# Minibinder mutations at a tryptophan site on a thermonuclease family protein

A tryptophan on a lysine-rich helix marked the binding site on the target, a thermonuclease family protein from Rhodobacterales. The starting design was a helical minibinder of 74 residues.

Target sequence: MAFQHSASSSGRERRQQPRNKAFSSSSSVAQVQRRIICGAAYVTDGDTITINKQQIRLFGIDAPELEHPYGKQAKWAMVKLCKGQTIQAEIIESDGHGRSVALCTLPDGRDLSAELVKQGLAIDWPKFSNGKYRHLEVAGVRRKLWLADARQRGRMDIWAKFEANRQGQSR

Starting binder: QDFFDLLLSADLDEDQQEELDEFFDLLDEGDEFDDEDFERFARLAARALGASSSDYDTFRAEIRDFVDYFYDSQ

Folding the sequences together gives this model.
């Protein structure tokens, strides 16, 4: 699929303006070259890894934040999945915070996002995944990972209240 | 053989989550585990997985193997 949309201006061409709804002759959406990087992964939390100094958010899922309930479990499940492995990351987009979003796979072809969801340590994020991982969710996981679920439902008030209360607890 | 998969996926109460977090903090900091640590985390695993005391030696060995594996392959 290609956009027909030209920024050529000729100017001035005549120069008026613009008329331009079908412009964009050399601009195209149809050809997206996806970058693939491979390497050992450093795991920051359950859905965030780094390969070759590139920070990567795993495609299509939401894992608990490191300091939220089950956050370290999700991190160390991902550490275990990645240990000793070369991870392939197919970059899909930038997320606007200097991270790339990528579909990440193990050498045997398993999808890291799918594996974490199957283990009950992440939930599908339909806005980004188009429901790709929903059928892999463990029963009851959205009650177990309620803060990730709340974020997806737009209940950032629940999320912010938990964060505020956490400051009163020492570790 | 998938002992850690079971432990990581277990539904944990708040105290169990905090204690498991301490285990992973020791790993992350590179701290040395002594026999008391292995026994402590074997008891955590038994409680979290609903296992009997006859599984303690197995869980302790699994925890020791994981710690050794993690440190060995730095």
């Amino acid at each position: 699929m290609a956009f027909q949309h030209s920024a050529s201006s000729s100017g001035r061409e005549r120069r008026q303006q613009p008329r331009n709804k079908a412009f964009s002759s050399s601009s195209s959406v149809a050809q997206v070259q996806r970058r693939i990087i491979c390497g050992a992964a450093y795991v920051t939390d359950g859905d965030t890894i780094t390969i070759n100094k590139q920070q990567i958010r795993l495609f299509g899922i939401d894992a608990p934040e490191l300091e939220h309930p089950y956050g370290k479990q999700a991190k160390w499940a991902m550490v275990k999945l990645c240990k000793g492995q070369t991870i392939q990351a197919e970059i899909i987009e930038s997320d606007g915070h200097g991270r790339s979003v990528a579909l990440c796979t193990l050498p045997d072809g398993r999808d890291l996002s799918a594996e974490l969801v199957k283990q009950g340590l992440a939930i599908d994020w339909p806005k980004f995944s188009n429901g790709k991982y929903r059928h892999l969710e463990v029963a009851g996981v959205r009650r177990k990972l309620w803060l990730a679920d709340a974020r997806q439902r737009g209940r950032m008030d629940i999320w912010a209240k938990f964060e505020a209360n956490r400051q009163g607890q020492s570790r | 053989q998938d002992f850690f998969d079971l432990l990581l996926s277990a539904d944990l109460d708040e105290d169990q989550q905090e204690e498991l977090d301490e285990f992973f903090d020791l790993l992350d900091e590179g701290d040395e585990f002594d026999d008391e640590d292995f026994e402590r985390f074997a008891r955590l695993a038994a409680r979290a997985l609903g296992a009997s005391s006859s599984d303690y030696d197995t869980f302790r060995a699994e925890i020791r193997d994981f710690v050794d594996y993690f440190y060995d392959s730095q």

That tryptophan, target Trp76, lay against binder Leu8, Phe24, Leu27 and Phe70, while binder aspartates paired with the surrounding lysines. All structures and binding changes came from computer predictions, not measurements. Each mutant was built on, and compared with, the best design so far.

## Asp11Thr and Asp28Glu

Binder Asp11, in a loop, formed a salt bridge with target Lys144, and Asp28, in helix 2, formed one with Lys75. Together, Asp11Thr and Asp28Glu were predicted to favor binding.

Thr11 only grazed target Tyr70 and Lys144, while Glu28 kept its salt bridge. The longer acid may have reached Lys75 more comfortably, but neither mutation was tested alone. Both were carried forward.

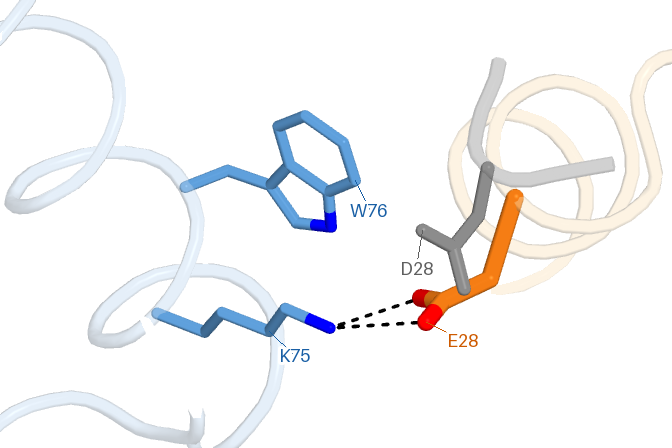
Asp28Glu, with the old side chain gray, the new one orange, and target Lys75 and Trp76 blue. Here and below, any dashes link polar atoms that lie close in one sampled model; the text goes by what most predictions agree on, which may be fewer bonds.

## Leu12Trp and Asp25Arg

Binder loop residue Leu12 lay against target Tyr70 and made a backbone hydrogen bond to it; Asp25, in helix 2, paired with target Lys72. Against Leu12Trp with Asp25Arg, the best design so far remained much the better predicted binder.

Trp12 preserved the Tyr70 contacts, but binder Gln17 lost its own, and Arg25 found no lasting partner. Placing a positive charge beside Lys72 probably hurt, as may the bulk of tryptophan.

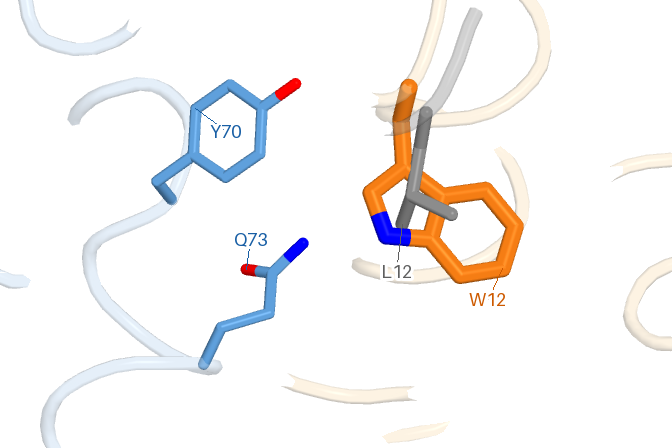
Leu12Trp beside target Tyr70 and Gln73.

## Ser9Pro and Asp21Ser

Binder Ser9, in helix 1, made a backbone hydrogen bond to target Lys144, and Asp21, in helix 2, leaned on target Lys72. Ser9Pro with Asp21Ser amounted to a large downgrade in predicted binding.

The mutant could not be placed reliably on the target. Proline may have distorted helix 1, though its effect was inseparable from that of Asp21Ser.

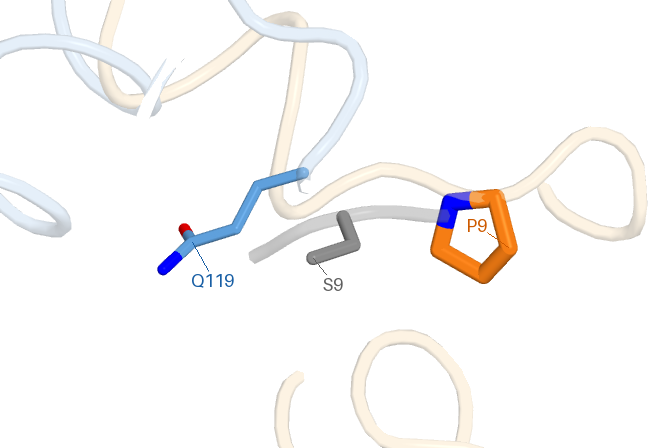
Ser9Pro laid onto the earlier design's pose, with target Gln119.

## Leu12Trp and Phe70Trp

Binder Leu12 contacted target Tyr70, and Phe70, in helix 4, rested on target Trp76. Combining Leu12Trp with Phe70Trp was predicted to strongly disfavor binding.

Trp12 kept the loop's contacts and Trp70 reached target Trp76, Val79 and Lys83, but binder Gln17 and Phe66 lost their packing against Tyr70 and Lys80, respectively. The larger rings may have displaced their neighbors. Leu12Trp, shared with an earlier mutant, was a suspect but was never isolated.

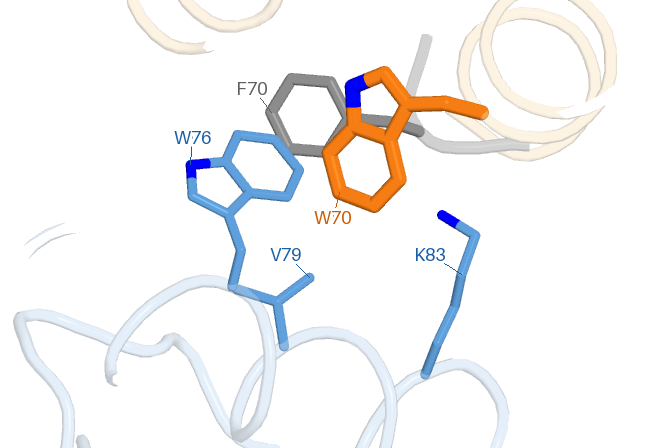
Phe70Trp with target Trp76, Val79 and Lys83.

## Leu8Tyr and Gln17Met

Binder Leu8, in helix 1, nestled among target Gln73, Trp76 and Ala77. Gln17, in helix 2, touched target Pro69 and Tyr70 and hydrogen-bonded to the latter's backbone. With Leu8Tyr and Gln17Met in place, the best design so far stayed far ahead in modelled binding.

No trustworthy arrangement of the complex emerged. Tyrosine may have been too large for the space, and methionine could not supply glutamine's hydrogen bond.

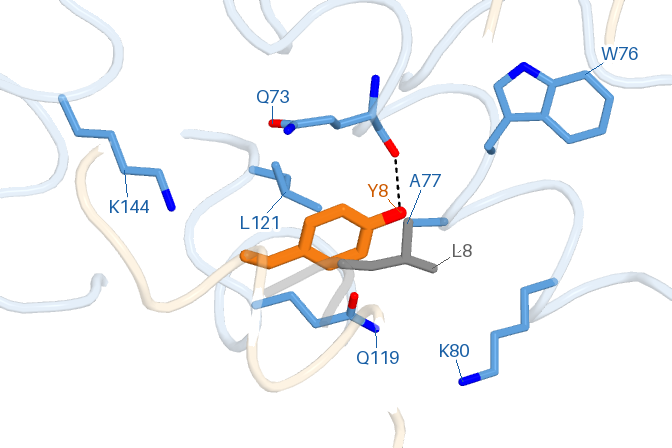
Leu8Tyr amid target residues including Gln73, Trp76 and Ala77.

## Leu20Ala and Glu28Ile

In binder helix 2, Leu20 covered target Gln73 and Glu28 paired with target Lys75. Leu20Ala with Glu28Ile counted as a downgrade to computed binding.

Ala20 scarcely reached Gln73, Ile28 exchanged the salt bridge for contact with target Trp76, and binder Gln17 let go of target Pro69 and Tyr70. The added hydrophobic contact apparently did not repay those losses.

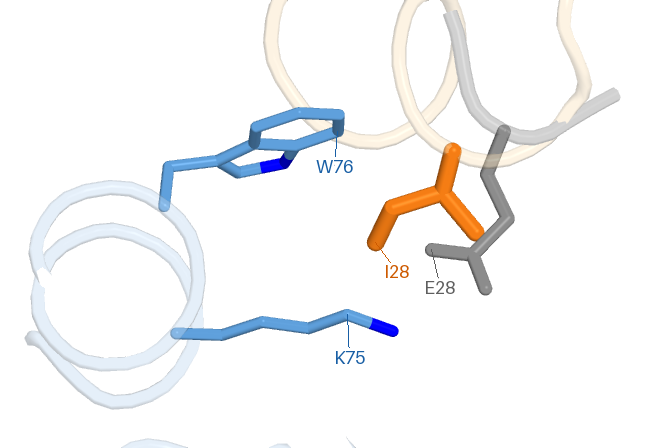
Glu28Ile near target Lys75 and Trp76.

## Asp21Trp

Binder Asp21 sat against target Lys72. On its own, Asp21Trp was predicted to disfavor binding.

Trp21 retained that contact, extended to target Glu67 and His68, and hydrogen-bonded to Gln73, so the contacts did not explain the decline. Removing a negative charge near Lys72 was one possible cause.

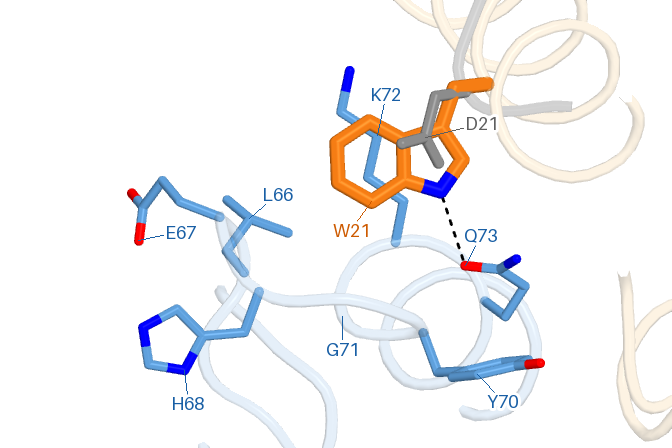
Asp21Trp with target residues including Glu67, His68, Lys72 and Gln73.

## Asp21Thr and Tyr69Ile

Binder Asp21 touched target Lys72, and Tyr69, in helix 4, lay along target Lys83. When Asp21Thr and Tyr69Ile were made, the best design so far was still expected to bind better.

Thr21 hardly met Lys72, and Ile69 had no persistent contact. New polar contacts from binder Glu28 and Ser73 seemingly failed to offset the missing acid, the missing ring, or both.

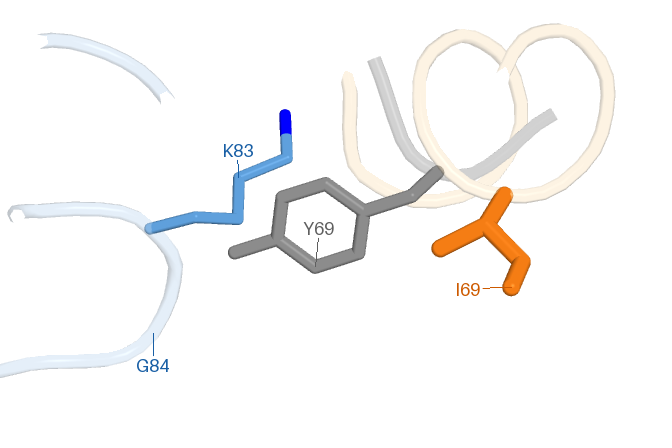
Tyr69Ile beside target Lys83 and Gly84.

## Phe24Ser

Binder Phe24, in helix 2, pressed against target Trp76. Phe24Ser was a downgrade to predicted binding.

Ser24 contacted target Lys72 and Trp76, but binder Gln17 lost its hold on target Pro69 and Tyr70. A small polar side chain probably covered the tryptophan less well than a phenyl ring.

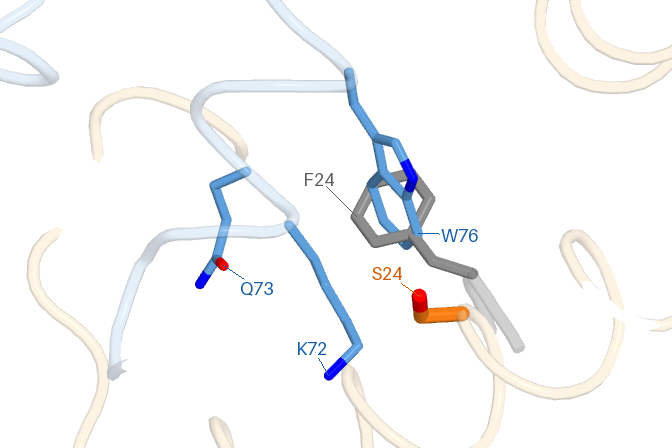
Phe24Ser with target Lys72, Gln73 and Trp76.

## Leu8Val and Leu26Arg

Binder Leu8 contacted target Gln73, Trp76 and Ala77, whereas Leu26, in helix 2, had no regular partner on the target. Leu8Val with Leu26Arg was computed to favor binding.

Val8 settled against target Gln73 and Leu121, binder Phe4 gained contact with Trp76, and binder Gln17 hydrogen-bonded to Gln73. Arg26 stayed off the interface. The smaller valine may have let helix 1 seat differently, although an indirect contribution from arginine remained possible. Both mutations were carried forward.

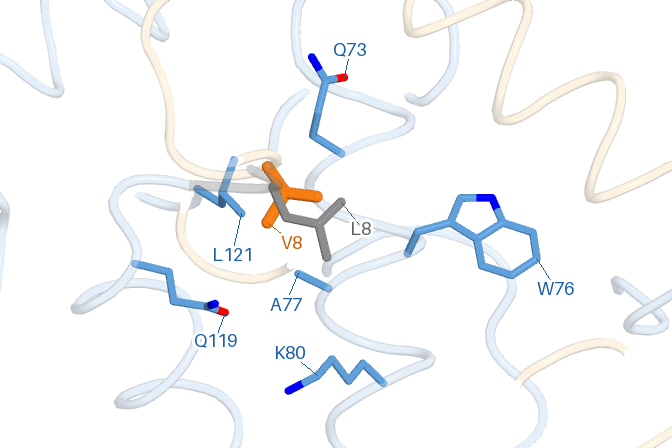
Leu8Val among target residues including Gln73, Trp76 and Leu121.

## Glu28Val and Glu29His

Binder Glu28 paired with target Lys75 and now also touched Trp76; its neighbor Glu29 made no sustained contact. Faced with Glu28Val and Glu29His, the best design so far remained by far the stronger predicted binder.

The mutant's position on the target was uncertain. Losing the acid at position 28 plausibly contributed, as with isoleucine, though each time another mutation came along.

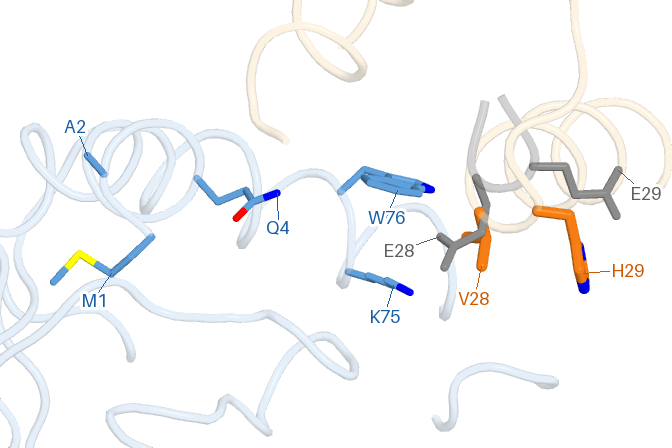
Glu28Val and Glu29His with target residues including Lys75 and Trp76.

## Phe66Val

Binder Phe66, in helix 4, only brushed target Trp76. Phe66Val proved a large upgrade to predicted binding.

Val66 itself made no stable contact. However, binder Tyr69 gained packing against target Lys80, and binder Asp72 made a backbone hydrogen bond to Lys83, which Phe70 no longer touched. Trimming the ring may have let the end of helix 4 fit better. The mutation was carried forward.

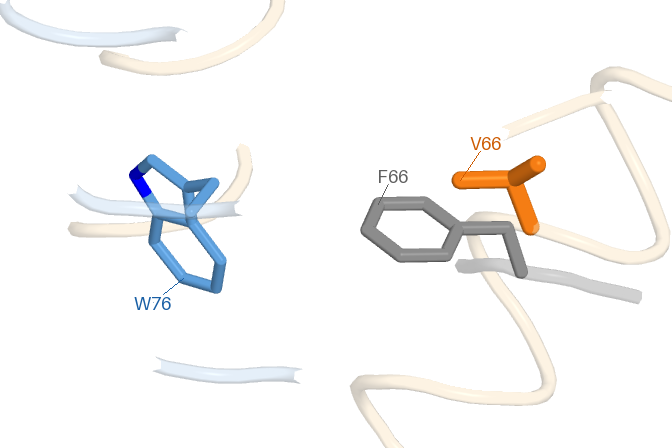
Phe66Val near target Trp76.

## Asp2Phe

Binder Asp2, in the N-terminal loop, formed a salt bridge with target Lys80. Asp2Phe was predicted to disfavor binding sharply.

Phe2 found no consistent partner, and binder Tyr69 also slipped off Lys80. The charge pair had probably helped hold that lysine in position.

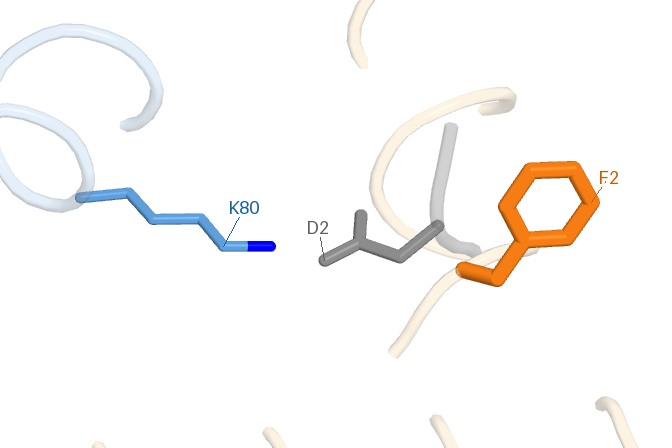
Asp2Phe beside target Lys80.

## Phe24Glu and Phe70Tyr

Binder Phe24 contacted target Lys72, Gln73 and Trp76, while Phe70 covered target Trp76, Val79 and Lys80. After Phe24Glu and Phe70Tyr, the best design so far kept a wide lead in modelled binding.

The binder adopted a different pose. Glu24 paired with Lys72 and hydrogen-bonded to Trp76, while Tyr70 met target Tyr42 and hydrogen-bonded to Lys75. These polar contacts were probably poor substitutes for hydrophobic cover around the tryptophan.

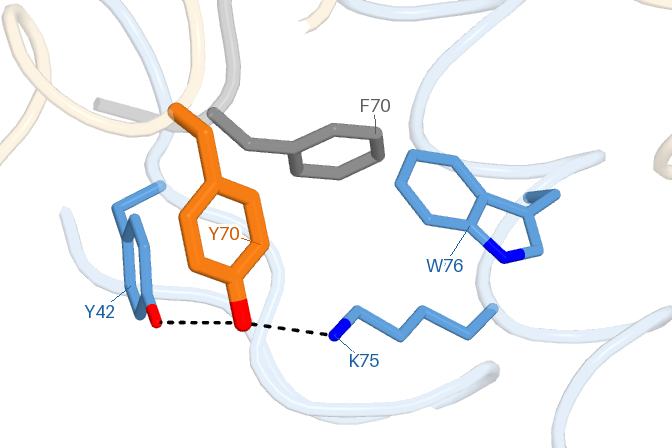
Phe70Tyr with target Tyr42, Lys75 and Trp76, the old binder laid onto the new pose.

## Val8Ile and Phe70Leu

Binder Val8 touched target Gln73 and Leu121, and Phe70 lay across target Trp76, Val79 and Lys80. Val8Ile with Phe70Leu was a steep downgrade to computed binding.

Ile8 traded Leu121 for target Ala77. Leu70 kept Trp76 and made a backbone hydrogen bond to target Lys83, but lost Val79 and Lys80, and binder Gln17 detached from target Pro69 and Tyr70. Both mutations preserved hydrophobicity, suggesting that shape mattered at one or both positions.

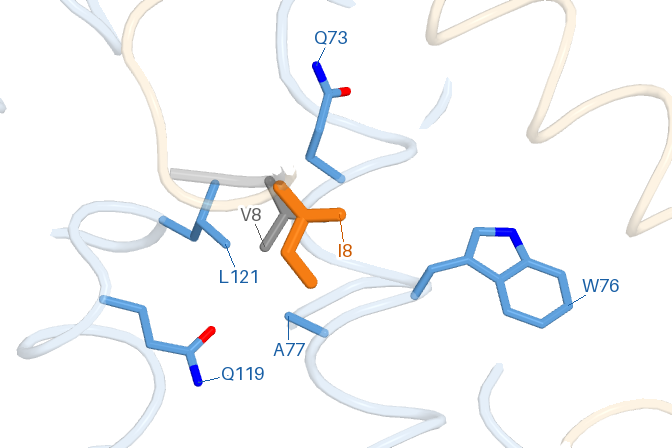
Val8Ile with target residues including Gln73, Ala77 and Leu121.

## What the target wanted from a binder

The best design overall was the Phe66Val mutant, which also carried Leu8Val, Asp11Thr, Leu26Arg and Asp28Glu. Its interface was modelled with confidence, and its predicted binding was far better than at the start.

Final binder: QDFFDLLVSATLDEDQQEELDEFFDRLEEGDEFDDEDFERFARLAARALGASSSDYDTFRAEIRDVVDYFYDSQ

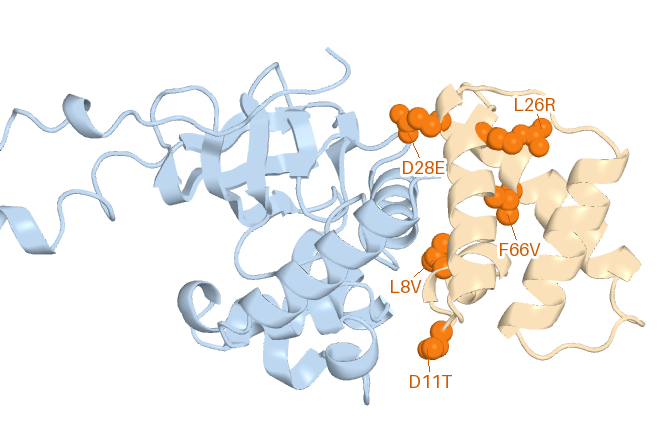
The final complex, with the target pale blue, the binder pale orange and side chains that differ from the start as orange spheres.

The predictions favored hydrophobic cover for target Trp76, supplied by binder Phe4, Phe24, Leu27 and Phe70. Around it they favored acids facing the target's lysines: Asp2 and Asp5 at Lys80, Asp21 and Asp25 at Lys72, and Glu28 at Lys75. Binder Val8 and Leu20 covered target Gln73, binder Tyr69 lay along Lys80 and Lys83, and binder Ser9, Leu12, Gln17 and Asp72 added hydrogen bonds at the edges.

Single mutations gave the clearest support, favoring aspartate at binder positions 2 and 21, phenylalanine at 24, and compact valine at 66, just outside the interface. The predictions argued against swapping those acids for aromatic rings or making position 24 polar. Less certainly, because the mutations came in pairs, they also disfavored proline at 9, extra bulk at 8 or 12, losing the acid at 25 or 28, and replacing Phe70.